User: The patch to be bound on this target mixes several kinds of chemistry. Exposed greasy and aromatic side chains sit beside histidines, an arginine, an asparagine and a scatter of acids. A binder has to cover the greasy part, satisfy the polar groups and avoid setting its own acids against the target's. The target is an inhibitor I9 domain-containing protein from Longimicrobium, and the binder is an antibody Fv.
Target sequence: MADPGTPSYIVVFVDGTAPDAVVDALAAEHGFTPKHVFRNALQGFAAELAPEALDAVRRHPAVKYVEHDAPARVMGE
Starting VH and VL: VH: QVQLQQPGTELVNPGASLKMSCKTSGYTFTSQDMHWVKQTPGQGLEWIGAIDPGYGFTSYSQKFKGKATLTTDTSSSTAYMQLSSLTSEDSAVYYCARDSRYGFDYWGQGTSVTVSS VL: QIVLTQSPSSLAVSVGEKVTLSCKSSQSLLEPYSKRNLLAWYQQKSGRSPKLLLHWASTRHSGVPDRFTGSGSGTDFTLTISSVKAEDLAVYYCQQSLDNPLTFGGGTKLEIK

In silico complex, binder last:
Amino acid sequence: MADPGTPSYIVVFVDGTAPDAVVDALAAEHGFTPKHVFRNALQGFAAELAPEALDAVRRHPAVKYVEHDAPARVMGE
Amino acid sequence: QVQLQQPGTELVNPGASLKMSCKTSGYTFTSQDMHWVKQTPGQGLEWIGAIDPGYGFTSYSQKFKGKATLTTDTSSSTAYMQLSSLTSEDSAVYYCARDSRYGFDYWGQGTSVTVSS
Amino acid sequence: QIVLTQSPSSLAVSVGEKVTLSCKSSQSLLEPYSKRNLLAWYQQKSGRSPKLLLHWASTRHSGVPDRFTGSGSGTDFTLTISSVKAEDLAVYYCQQSLDNPLTFGGGTKLEIK
């Protein structure tokens, strides 16, 4: 059975976190490329995270929570 | 070349609403947030809020909650701010400014709003 | 919210003089993970929109002349113009991006004698 693609996650940081700096460090250490960096309405990023990277991200002190980046469905009518 | 284009002037009546535009070009509109900033004549700069056009998230300064509403139209690469229940205190220059990891790297030319008495 | 206090409120200098502008923050702007100070400086000439000069307190934005330098850390920051030119006539604003709401200092107006 072929493995599914790497799932995408939204990672939310604790308030007051400078998201670019933390994302740069996590991405360099765990080898992912962020899809989007959230700087304003929330602080965090979206990325596809392999299981090792996801585990490391969940444990990082700046991370408040992680959730799946659910794909939006476009109903073409 | 990155450009943010705003209408130059708006004259409006008290109590009305005003929706102003910030039309962007020269970059991928959904890749970076848009900020709105108020400048009163002879005074400083006030942050109003920001919108994430890719995911639709917004953030507002508490002072401007209920006054300002931020929206986008991704098909036209345009950000909008609506100001409601206008008073003379809303007379100001309003800028849109593009977010970056380095600060606000590109600014519109500003929309000068005058609320008539 | 984080208050930024700029001083002096205005000054007038001659071309070629050195100018030092102060921005003081009500709390530290040092981001604990990156060790960067999340402070930017903007220049606004009359009738124009602000222009980004420096970010992370001391890093010059692309195209900004060498005579503009930034220094400081934590709560105390300075913008130095080593040899003022006539074209530097403007209001200078500092801005913090550590915490929402984002805030600006009240500005320093630089006049040329």
How does the starting design meet that problem?

Model: Residues are counted straight along each chain, not by an antibody numbering scheme. All the structures and outcomes here come from a prediction model, and no experiment has confirmed them.

In the starting model, CDR-H2 covers the greasy area: VH Tyr55 and Phe57 lie against target Phe38, while VH Asp52 hydrogen-bonds to target His36. VH Asp33 and Asp99 both reach target Asn40, and Asp99 also forms a salt bridge with target Arg39. VH Arg101 pairs with target Asp24. On the light chain, VL Glu31 and Tyr33 touch target Ala18 and Val22, and VL Asn100 hydrogen-bonds to the backbone of target Asn40. I call the best design so far "the parent"; each mutant is compared with it.

User: The first mutant carries four changes: VH Ala50Val in CDR-H2, VH Asp99Glu and Ser100Ala in CDR-H3, and VL Leu38Gln in CDR-L1. How does it do?

Model: Predicted binding is weaker, so the parent stays. In the parent, VH Ala50 rests on target Asn40, Asp99 holds target Arg39 and Asn40, and Ser100 and VL Leu38 make only slight contact with target Arg39 and Ala18. The model finds no reliable placement for the mutant, so its new contacts can't be read. Glutamate keeps aspartate's charge but is longer, which may suit this spot less well; with four changes together, that remains a guess.

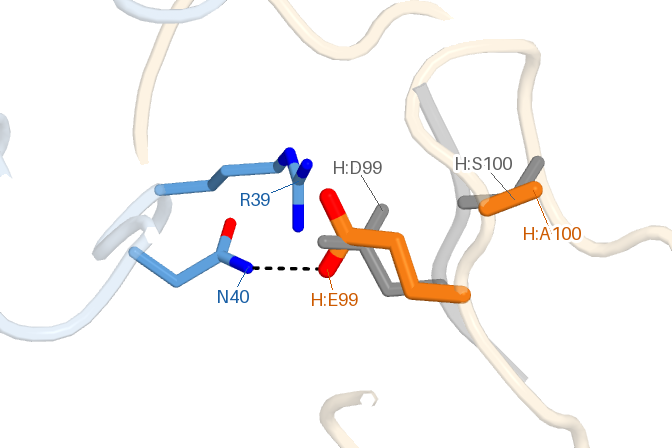
VH Asp99Glu and Ser100Ala near target Arg39 and Asn40, with the old side chains in gray, the new ones in orange and the target's residues in blue. In every panel, a dashed line is a polar contact in that particular model; some don't hold up in repeat predictions, and the text doesn't count them.

User: The next mutant has VH Ala50Val and Tyr55Asn in CDR-H2, with VL Ser34His and Arg36Tyr in CDR-L1. What happens?

Model: The modelled interaction gets much weaker, and none of these changes is kept. VH Tyr55 is the busiest of the four residues in the parent: it lies against target Phe38, Ala46 and Asp69 and hydrogen-bonds to Asp69. VH Ala50 touches target Asn40, while the two VL residues only graze the target's helix. Asparagine has no aromatic ring to cover Phe38, a plausible contributor. The mutant has no dependable modelled position, though, and the four changes can't be separated.

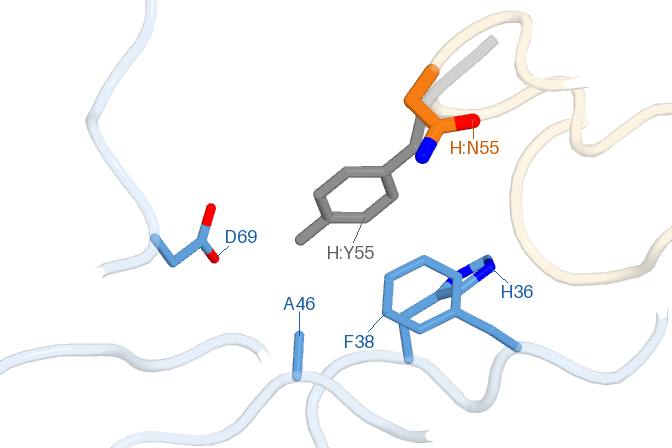
VH Tyr55Asn laid onto the earlier design's pose, with target His36, Phe38, Ala46 and Asp69.

User: Now take VH Gln32His in CDR-H1, Gly54Phe in CDR-H2 and Arg101Glu in CDR-H3, plus VL Ser34Ala in CDR-L1. Where does that mutant land?

Model: Predicted binding is stronger, and all four changes are carried forward in a new parent. VH Gly54 had no lasting contact, whereas Phe54 lies against target His36, so added aromatic surface may help. VH Arg101Glu looks less natural: the salt bridge with target Asp24 is gone, and a glutamate now sits near target Asp20 and Asp24, acid beside acid. VH residue 32 makes no lasting contact before or after, and VL residue 34 only brushes target Ala21 in both. The gain belongs to the group, not to any one member.

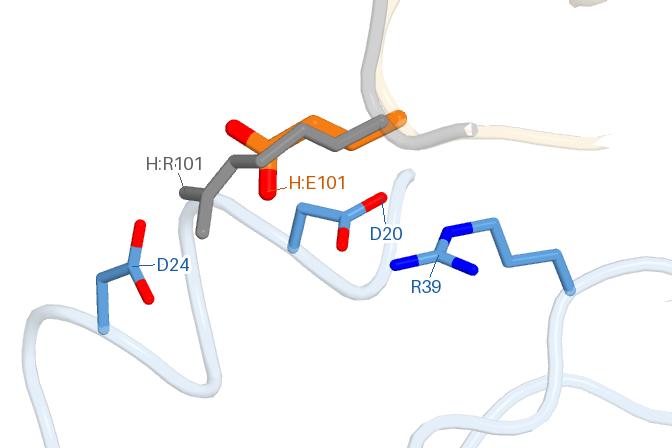
VH Arg101Glu near target Asp20, Asp24 and Arg39.

User: The next mutant has one change, VH Phe54Gly, which puts the original glycine back. What does the model say?

Model: It is less likely to bind, by the model, so Phe54 stays. The phenylalanine's contact with target His36 disappears, and glycine puts nothing lasting in its place. This single change isolates the position: in this parent, Phe54 is favored over glycine, probably because its ring supplies surface that glycine lacks.

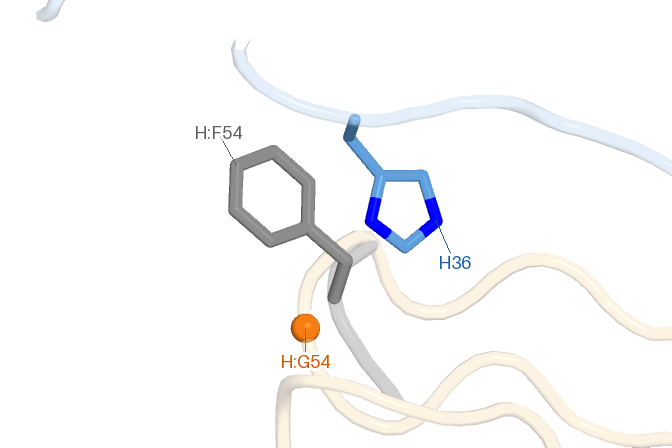
VH Phe54Gly beside target His36.

User: Turning to CDR-L1, what does VL Tyr33Leu do?

Model: The change is predicted to destabilize the complex, and Tyr33 is retained. The tyrosine lies against target Val22 and Ala62; leucine keeps Ala62 but trades Val22 for Thr17. Elsewhere, VH His35 gains a hydrogen bond to target Asn40, but VH Asp99 loses its salt bridge with target Arg39. Leucine is greasy but lacks the aromatic ring, which may be what this pocket misses.

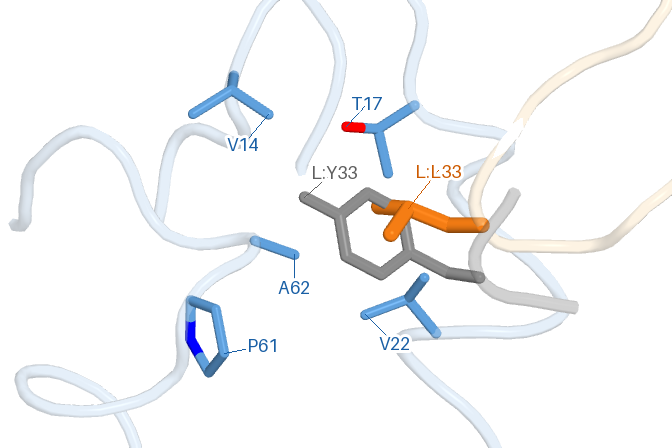
VL Tyr33Leu among target Val14, Thr17, Val22, Pro61 and Ala62.

User: And VL Asp99Leu, in CDR-L3?

Model: Predicted binding is improved, and VL Leu99 joins the parent. The aspartate made no lasting contact, while the leucine rests against target Asp15. Replacing an acid near another acid with a neutral side chain plausibly eases repulsion. The surroundings move too: VH His35 now lies against target Asn40 and VH Asp52 against target His36, while VH Asp99 gives up its salt bridge with target Arg39.

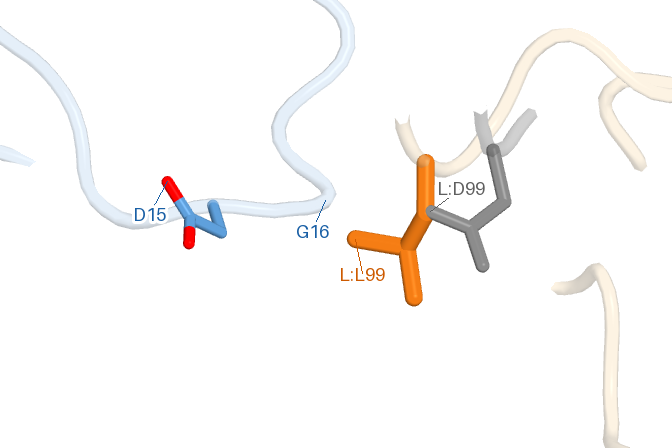
VL Asp99Leu next to target Asp15 and Gly16.

User: VH His35 in CDR-H1 now touches target Asn40. What about VH His35Gln?

Model: Predicted binding is reduced, and the histidine stays. Glutamine gains a hydrogen bond to target Asn40 but gives up the histidine's packing there. Nearby, VH Ala50 and Asp99 lose their contacts with Asn40, and VH Asp33 switches its hydrogen bond from that residue's side chain to its backbone. Glutamine's lack of an aromatic ring may explain the loss; a new hydrogen bond doesn't make up for it in the model.

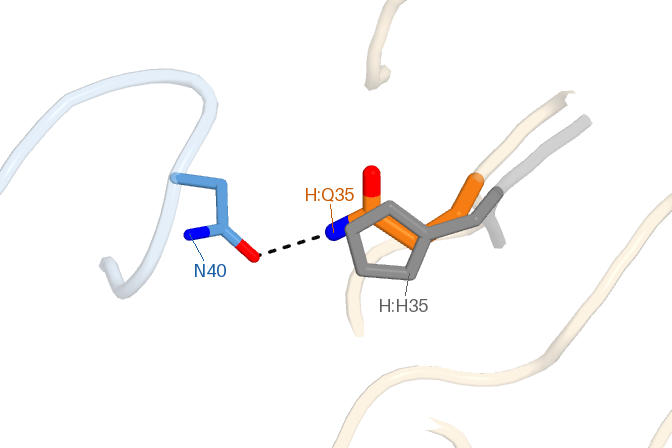
VH His35Gln facing target Asn40.

User: At the same position, what about an aromatic replacement, VH His35Tyr?

Model: The modelled interaction gets weaker here as well, so the parent is unchanged. Tyrosine both lies against target Asn40 and hydrogen-bonds to it, which looks good in isolation. But VH Asp99 loses its hydrogen bond to Asn40, and VH Asp33 now bonds to the backbone of target Asn40 and Ala41 instead of the Asn40 side chain. Tyrosine is larger than histidine, and the extra bulk may disturb this close-set group.

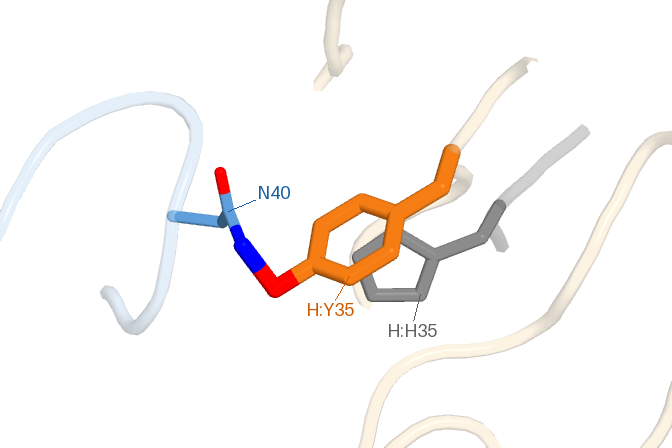
VH His35Tyr facing target Asn40.

User: In CDR-L3, what does VL Asn100Pro do?

Model: Predicted binding is essentially unchanged, so the change isn't adopted. The asparagine's side chain hydrogen-bonds to the backbone of target Asn40; proline can't replace that bond with its side chain and only skims target Asn40 and Gln43. By the model, then, that hydrogen bond isn't essential in this parent. The listed contacts don't show what offsets its loss.

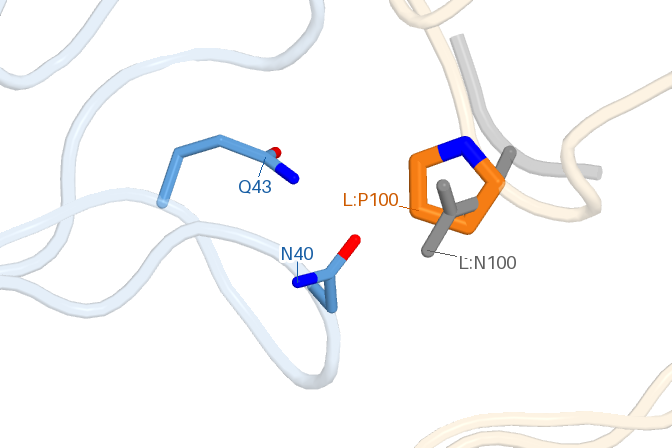
VL Asn100Pro near target Asn40 and Gln43.

User: Back in CDR-H2, VH Asp52 sits against target His36. How does VH Asp52His fare?

Model: It is predicted to destabilize the complex, and Asp52 remains. The histidine still lies against target His36 and adds contact with target Phe38, but the hydrogen bond to His36 is lost. An acid is a natural partner for a histidine, which may explain why more packing doesn't compensate.

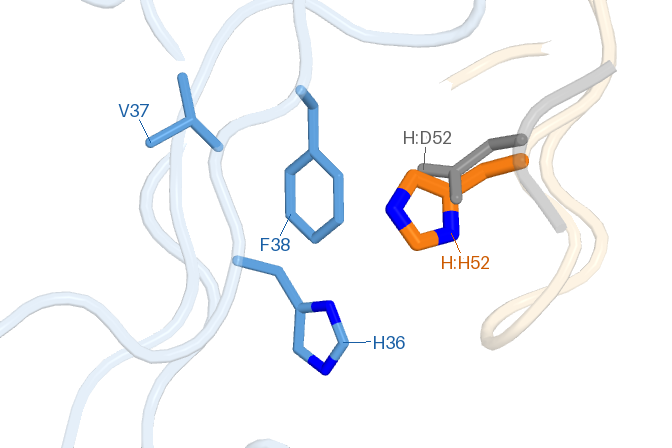
VH Asp52His beside target His36, Val37 and Phe38.

User: In the current parent, VL Tyr33 lies against target Val22, Pro61 and Ala62, and its side chain hydrogen-bonds to the backbone of Pro61. What about VL Tyr33Val?

Model: By the model, this mutant is less likely to bind, and the tyrosine stays. Valine keeps only the contact with target Val22, losing Pro61, Ala62 and the hydrogen bond. VH Asp52 picks up contact with target Phe38, without rescuing the result. Valine is probably too small to cover the same surface.

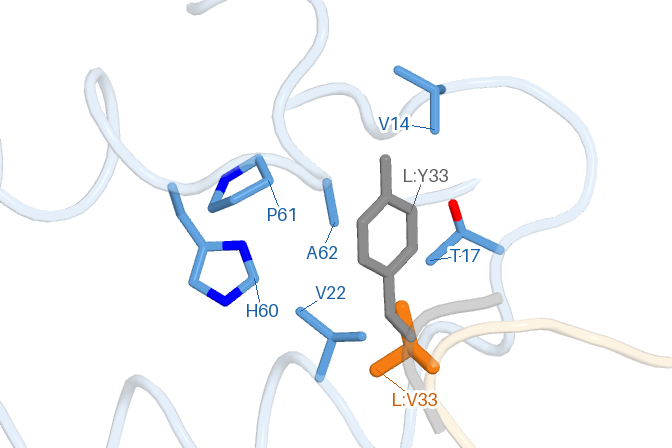
VL Tyr33Val among target Val22, His60, Pro61 and Ala62.

User: Isoleucine is larger than valine. What about VL Tyr33Ile?

Model: Predicted binding is weaker again, leaving the parent as it was. Isoleucine touches target Val22 and Ala62, one more residue than valine reaches, but it misses Pro61 and can't form the hydrogen bond. Leucine, valine and isoleucine all lack tyrosine's ring and hydroxyl, the likeliest common reason that they fall short.

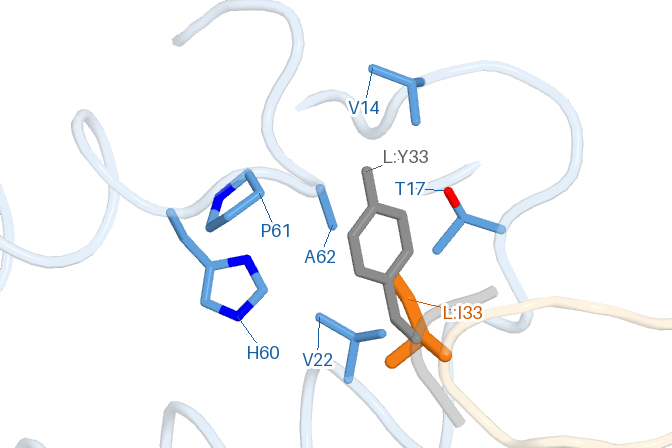
VL Tyr33Ile among target Val22, His60, Pro61 and Ala62.

User: Close by, VL Glu31 rests on target Thr17 and Ala18, and its side chain hydrogen-bonds to the backbone of Ala18. What does VL Glu31Leu do?

Model: The modelled interaction gets much weaker, so Glu31 is kept. The binder shifts on the target, and the leucine ends up against target Asp20, Ala21 and Asp24. VH Asp33 loses its hydrogen bond to target Asn40, and VH Asp52 loses its contacts with target His36. New hydrogen bonds from VH Ser59 and the backbone of VL Tyr33 don't offset this. Leucine can't replace glutamate's polar contact and lands beside two acids, a plausible reason for the drop.

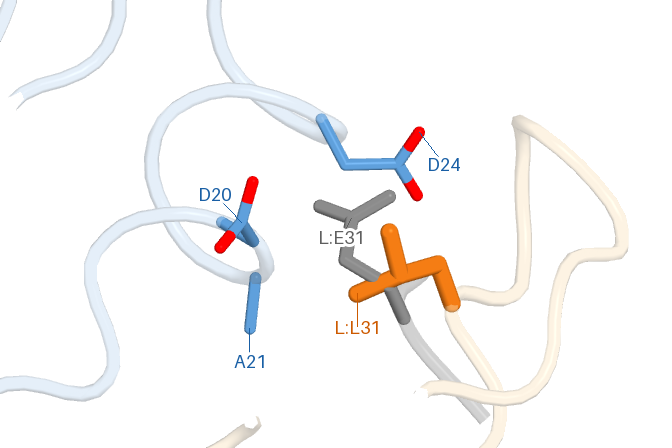
VL Glu31Leu near target Asp20, Ala21 and Asp24, with the old binder laid onto the new pose.

User: Another mutant combines VH Asp52Ile, Phe54His and Thr58Val in CDR-H2 with VL Arg36Glu in CDR-L1. What is its outcome?

Model: Predicted binding is far weaker, and the parent stands. Before the changes, VH Asp52 hydrogen-bonds to target His36 and Phe54 lies against the same residue, while VH Thr58 and VL Arg36 make only slight contact with target Ala41 and Ala21. The mutant has no trustworthy modelled placement. Isoleucine can't offer His36 an acid, which may contribute, but the share of each change is unknown.

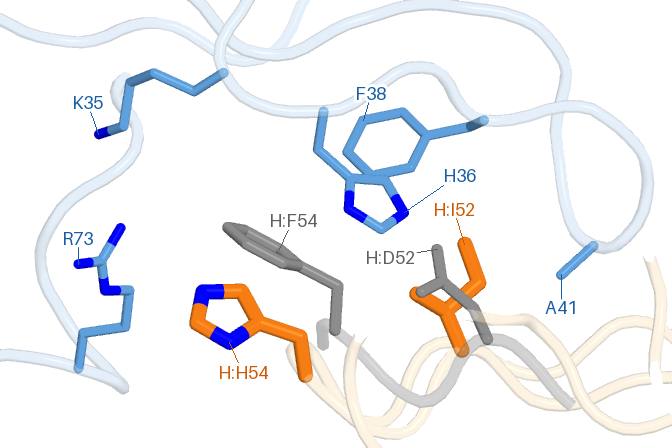
VH Asp52Ile and Phe54His near target Lys35, His36, Phe38 and Ala41.

User: What about the single change VH Asp99Asn in CDR-H3?

Model: The change is predicted to stabilize the complex, and Asn99 enters the parent. The contacts don't plainly explain why. Asp99 hydrogen-bonded to target Asn40, while Asn99 only skims target Arg39. VH Asp33 also loses its hydrogen bond to Asn40, and VH Tyr55 drops some packing. In return, VH Phe54 reaches target Phe38 and VL Asn100 hydrogen-bonds to the side chain of target Asn40. Removing a negative charge from a loop that also holds Glu101 may help, but that is tentative.

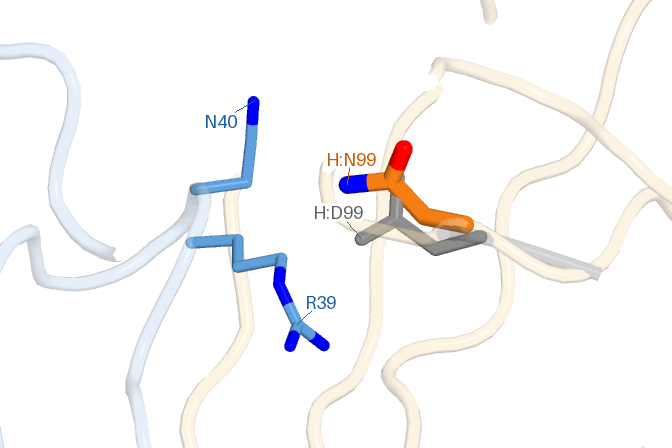
VH Asp99Asn near target Arg39 and Asn40.

User: VH Asp33 in CDR-H1 now makes only light contact with target Arg39 and Asn40. How does VH Asp33Ser do?

Model: The modelled interaction gets much weaker, and Asp33 stays. The model no longer places the binder reliably, so no replacement contacts can be described. Serine has no negative charge to offer near target Arg39, a possible reason, though the parent's light contacts don't account for so large a drop.

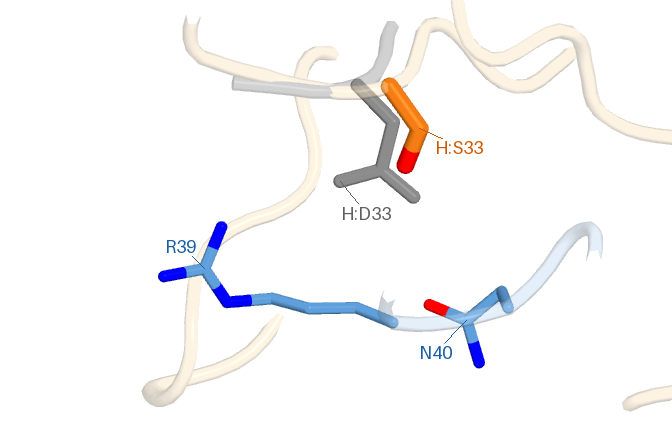
VH Asp33Ser near target Arg39 and Asn40.

User: Next come four changes together: VH Glu101Trp in CDR-H3, VL Tyr33Ile and Ala34Trp in CDR-L1, and VL Leu99Lys in CDR-L3. What does the model predict?

Model: This mutant is far less likely to bind, by the model, and all four changes are dropped. In the parent, VH Glu101 lies against target Asp20, VL Tyr33 covers target His60, Pro61 and Ala62, VL Ala34 lightly touches target Ala18 and Ala21, and VL Leu99 rests on target Asp15. None of these contacts can be traced in the mutant, which lacks a reliable pose. Tyr33Ile is weaker by itself in an earlier parent and may contribute; the rest can't be separated.

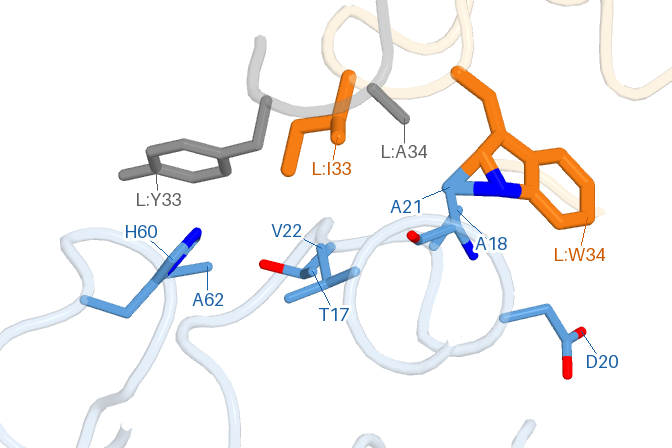
VL Tyr33Ile and Ala34Trp near target Thr17, Ala18, Asp20, Ala21, Val22, His60 and Ala62.

User: VH Tyr55 in CDR-H2 lies against target Ile10, Phe38 and Asp69, and hydrogen-bonds to Asp69. What does VH Tyr55Asp do?

Model: It is predicted to destabilize the complex strongly, so Tyr55 remains. The model gives no dependable placement for the mutant. Aspartate removes the ring that covers the greasy residues and brings a negative charge towards target Asp69, so lost packing and repulsion are both likely contributors.

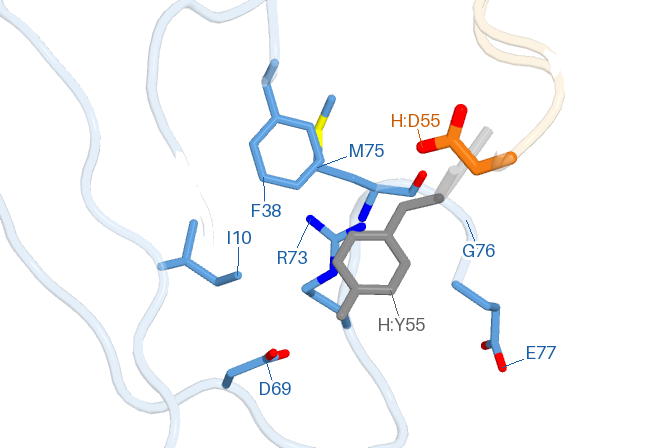
VH Tyr55Asp near target Ile10, Phe38 and Asp69.

User: Which design stands at the end, and what does it look like?

Model: The best is the parent that gained VH Asp99Asn. Relative to the start it carries VH Gln32His, Gly54Phe, Asp99Asn and Arg101Glu, with VL Ser34Ala and Asp99Leu. Its predicted binding is far stronger than the starting design's, and the model is confident about the interface.
Final VH and VL: VH: QVQLQQPGTELVNPGASLKMSCKTSGYTFTSHDMHWVKQTPGQGLEWIGAIDPFYGFTSYSQKFKGKATLTTDTSSSTAYMQLSSLTSEDSAVYYCARNSEYGFDYWGQGTSVTVSS VL: QIVLTQSPSSLAVSVGEKVTLSCKSSQSLLEPYAKRNLLAWYQQKSGRSPKLLLHWASTRHSGVPDRFTGSGSGTDFTLTISSVKAEDLAVYYCQQSLLNPLTFGGGTKLEIK

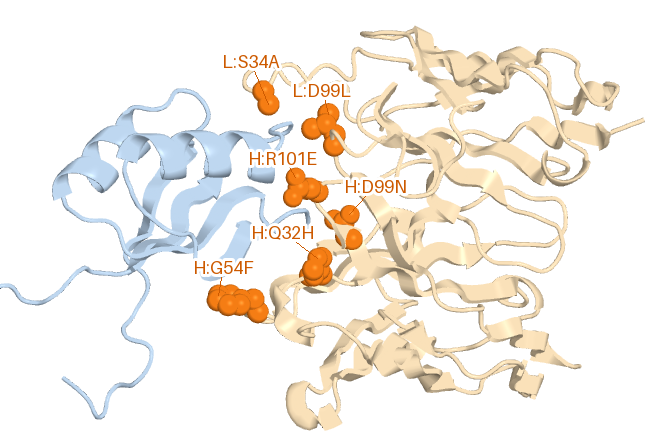
The whole final complex, with the target in pale blue, the binder in pale orange and the side chains that differ from the start as orange spheres.

User: So what does this target want from a binder?

Model: The predictions favor a CDR-H2 that joins aromatic cover to one well-placed acid. VH Tyr55 should stay an aromatic residue that can also hydrogen-bond, over target Ile10, Phe38 and Asp69; aspartate is strongly disfavored, and asparagine appears only in a failed group. VH Phe54 is preferred to glycine beside target His36. VH Asp52 should remain an acid facing that histidine, since histidine does worse there despite its packing.

Around target Asn40, the predictions favor keeping VH His35 over both glutamine and tyrosine, and VH Asp33 over serine. At VH 99, asparagine is preferred to aspartate, for reasons the contacts leave unclear.

On the light chain, VL Tyr33 needs its ring and hydroxyl near target Pro61 and Ala62; leucine, valine and isoleucine all fall short. VL Glu31 should stay polar by target Thr17 and Ala18, because leucine there shifts the whole binder. A neutral, greasy VL Leu99 suits the spot by target Asp15 better than an acid. VL Asn100 looks more tolerant, as proline is predicted to do about as well.

Some questions stay open. VH Glu101 sits near target Asp20 and arrived in a group that improved, so its own effect is unknown and it shouldn't be taken as a model to copy. VH Ala50Val appears only in groups that did worse. The broad cautions are to avoid stripping aromatic surface from VH Tyr55, VH Phe54 or VL Tyr33, and to avoid placing new acids against the target's own. A new hydrogen bond or extra packing at one residue is also no guarantee of stronger predicted binding when its neighbors lose their contacts.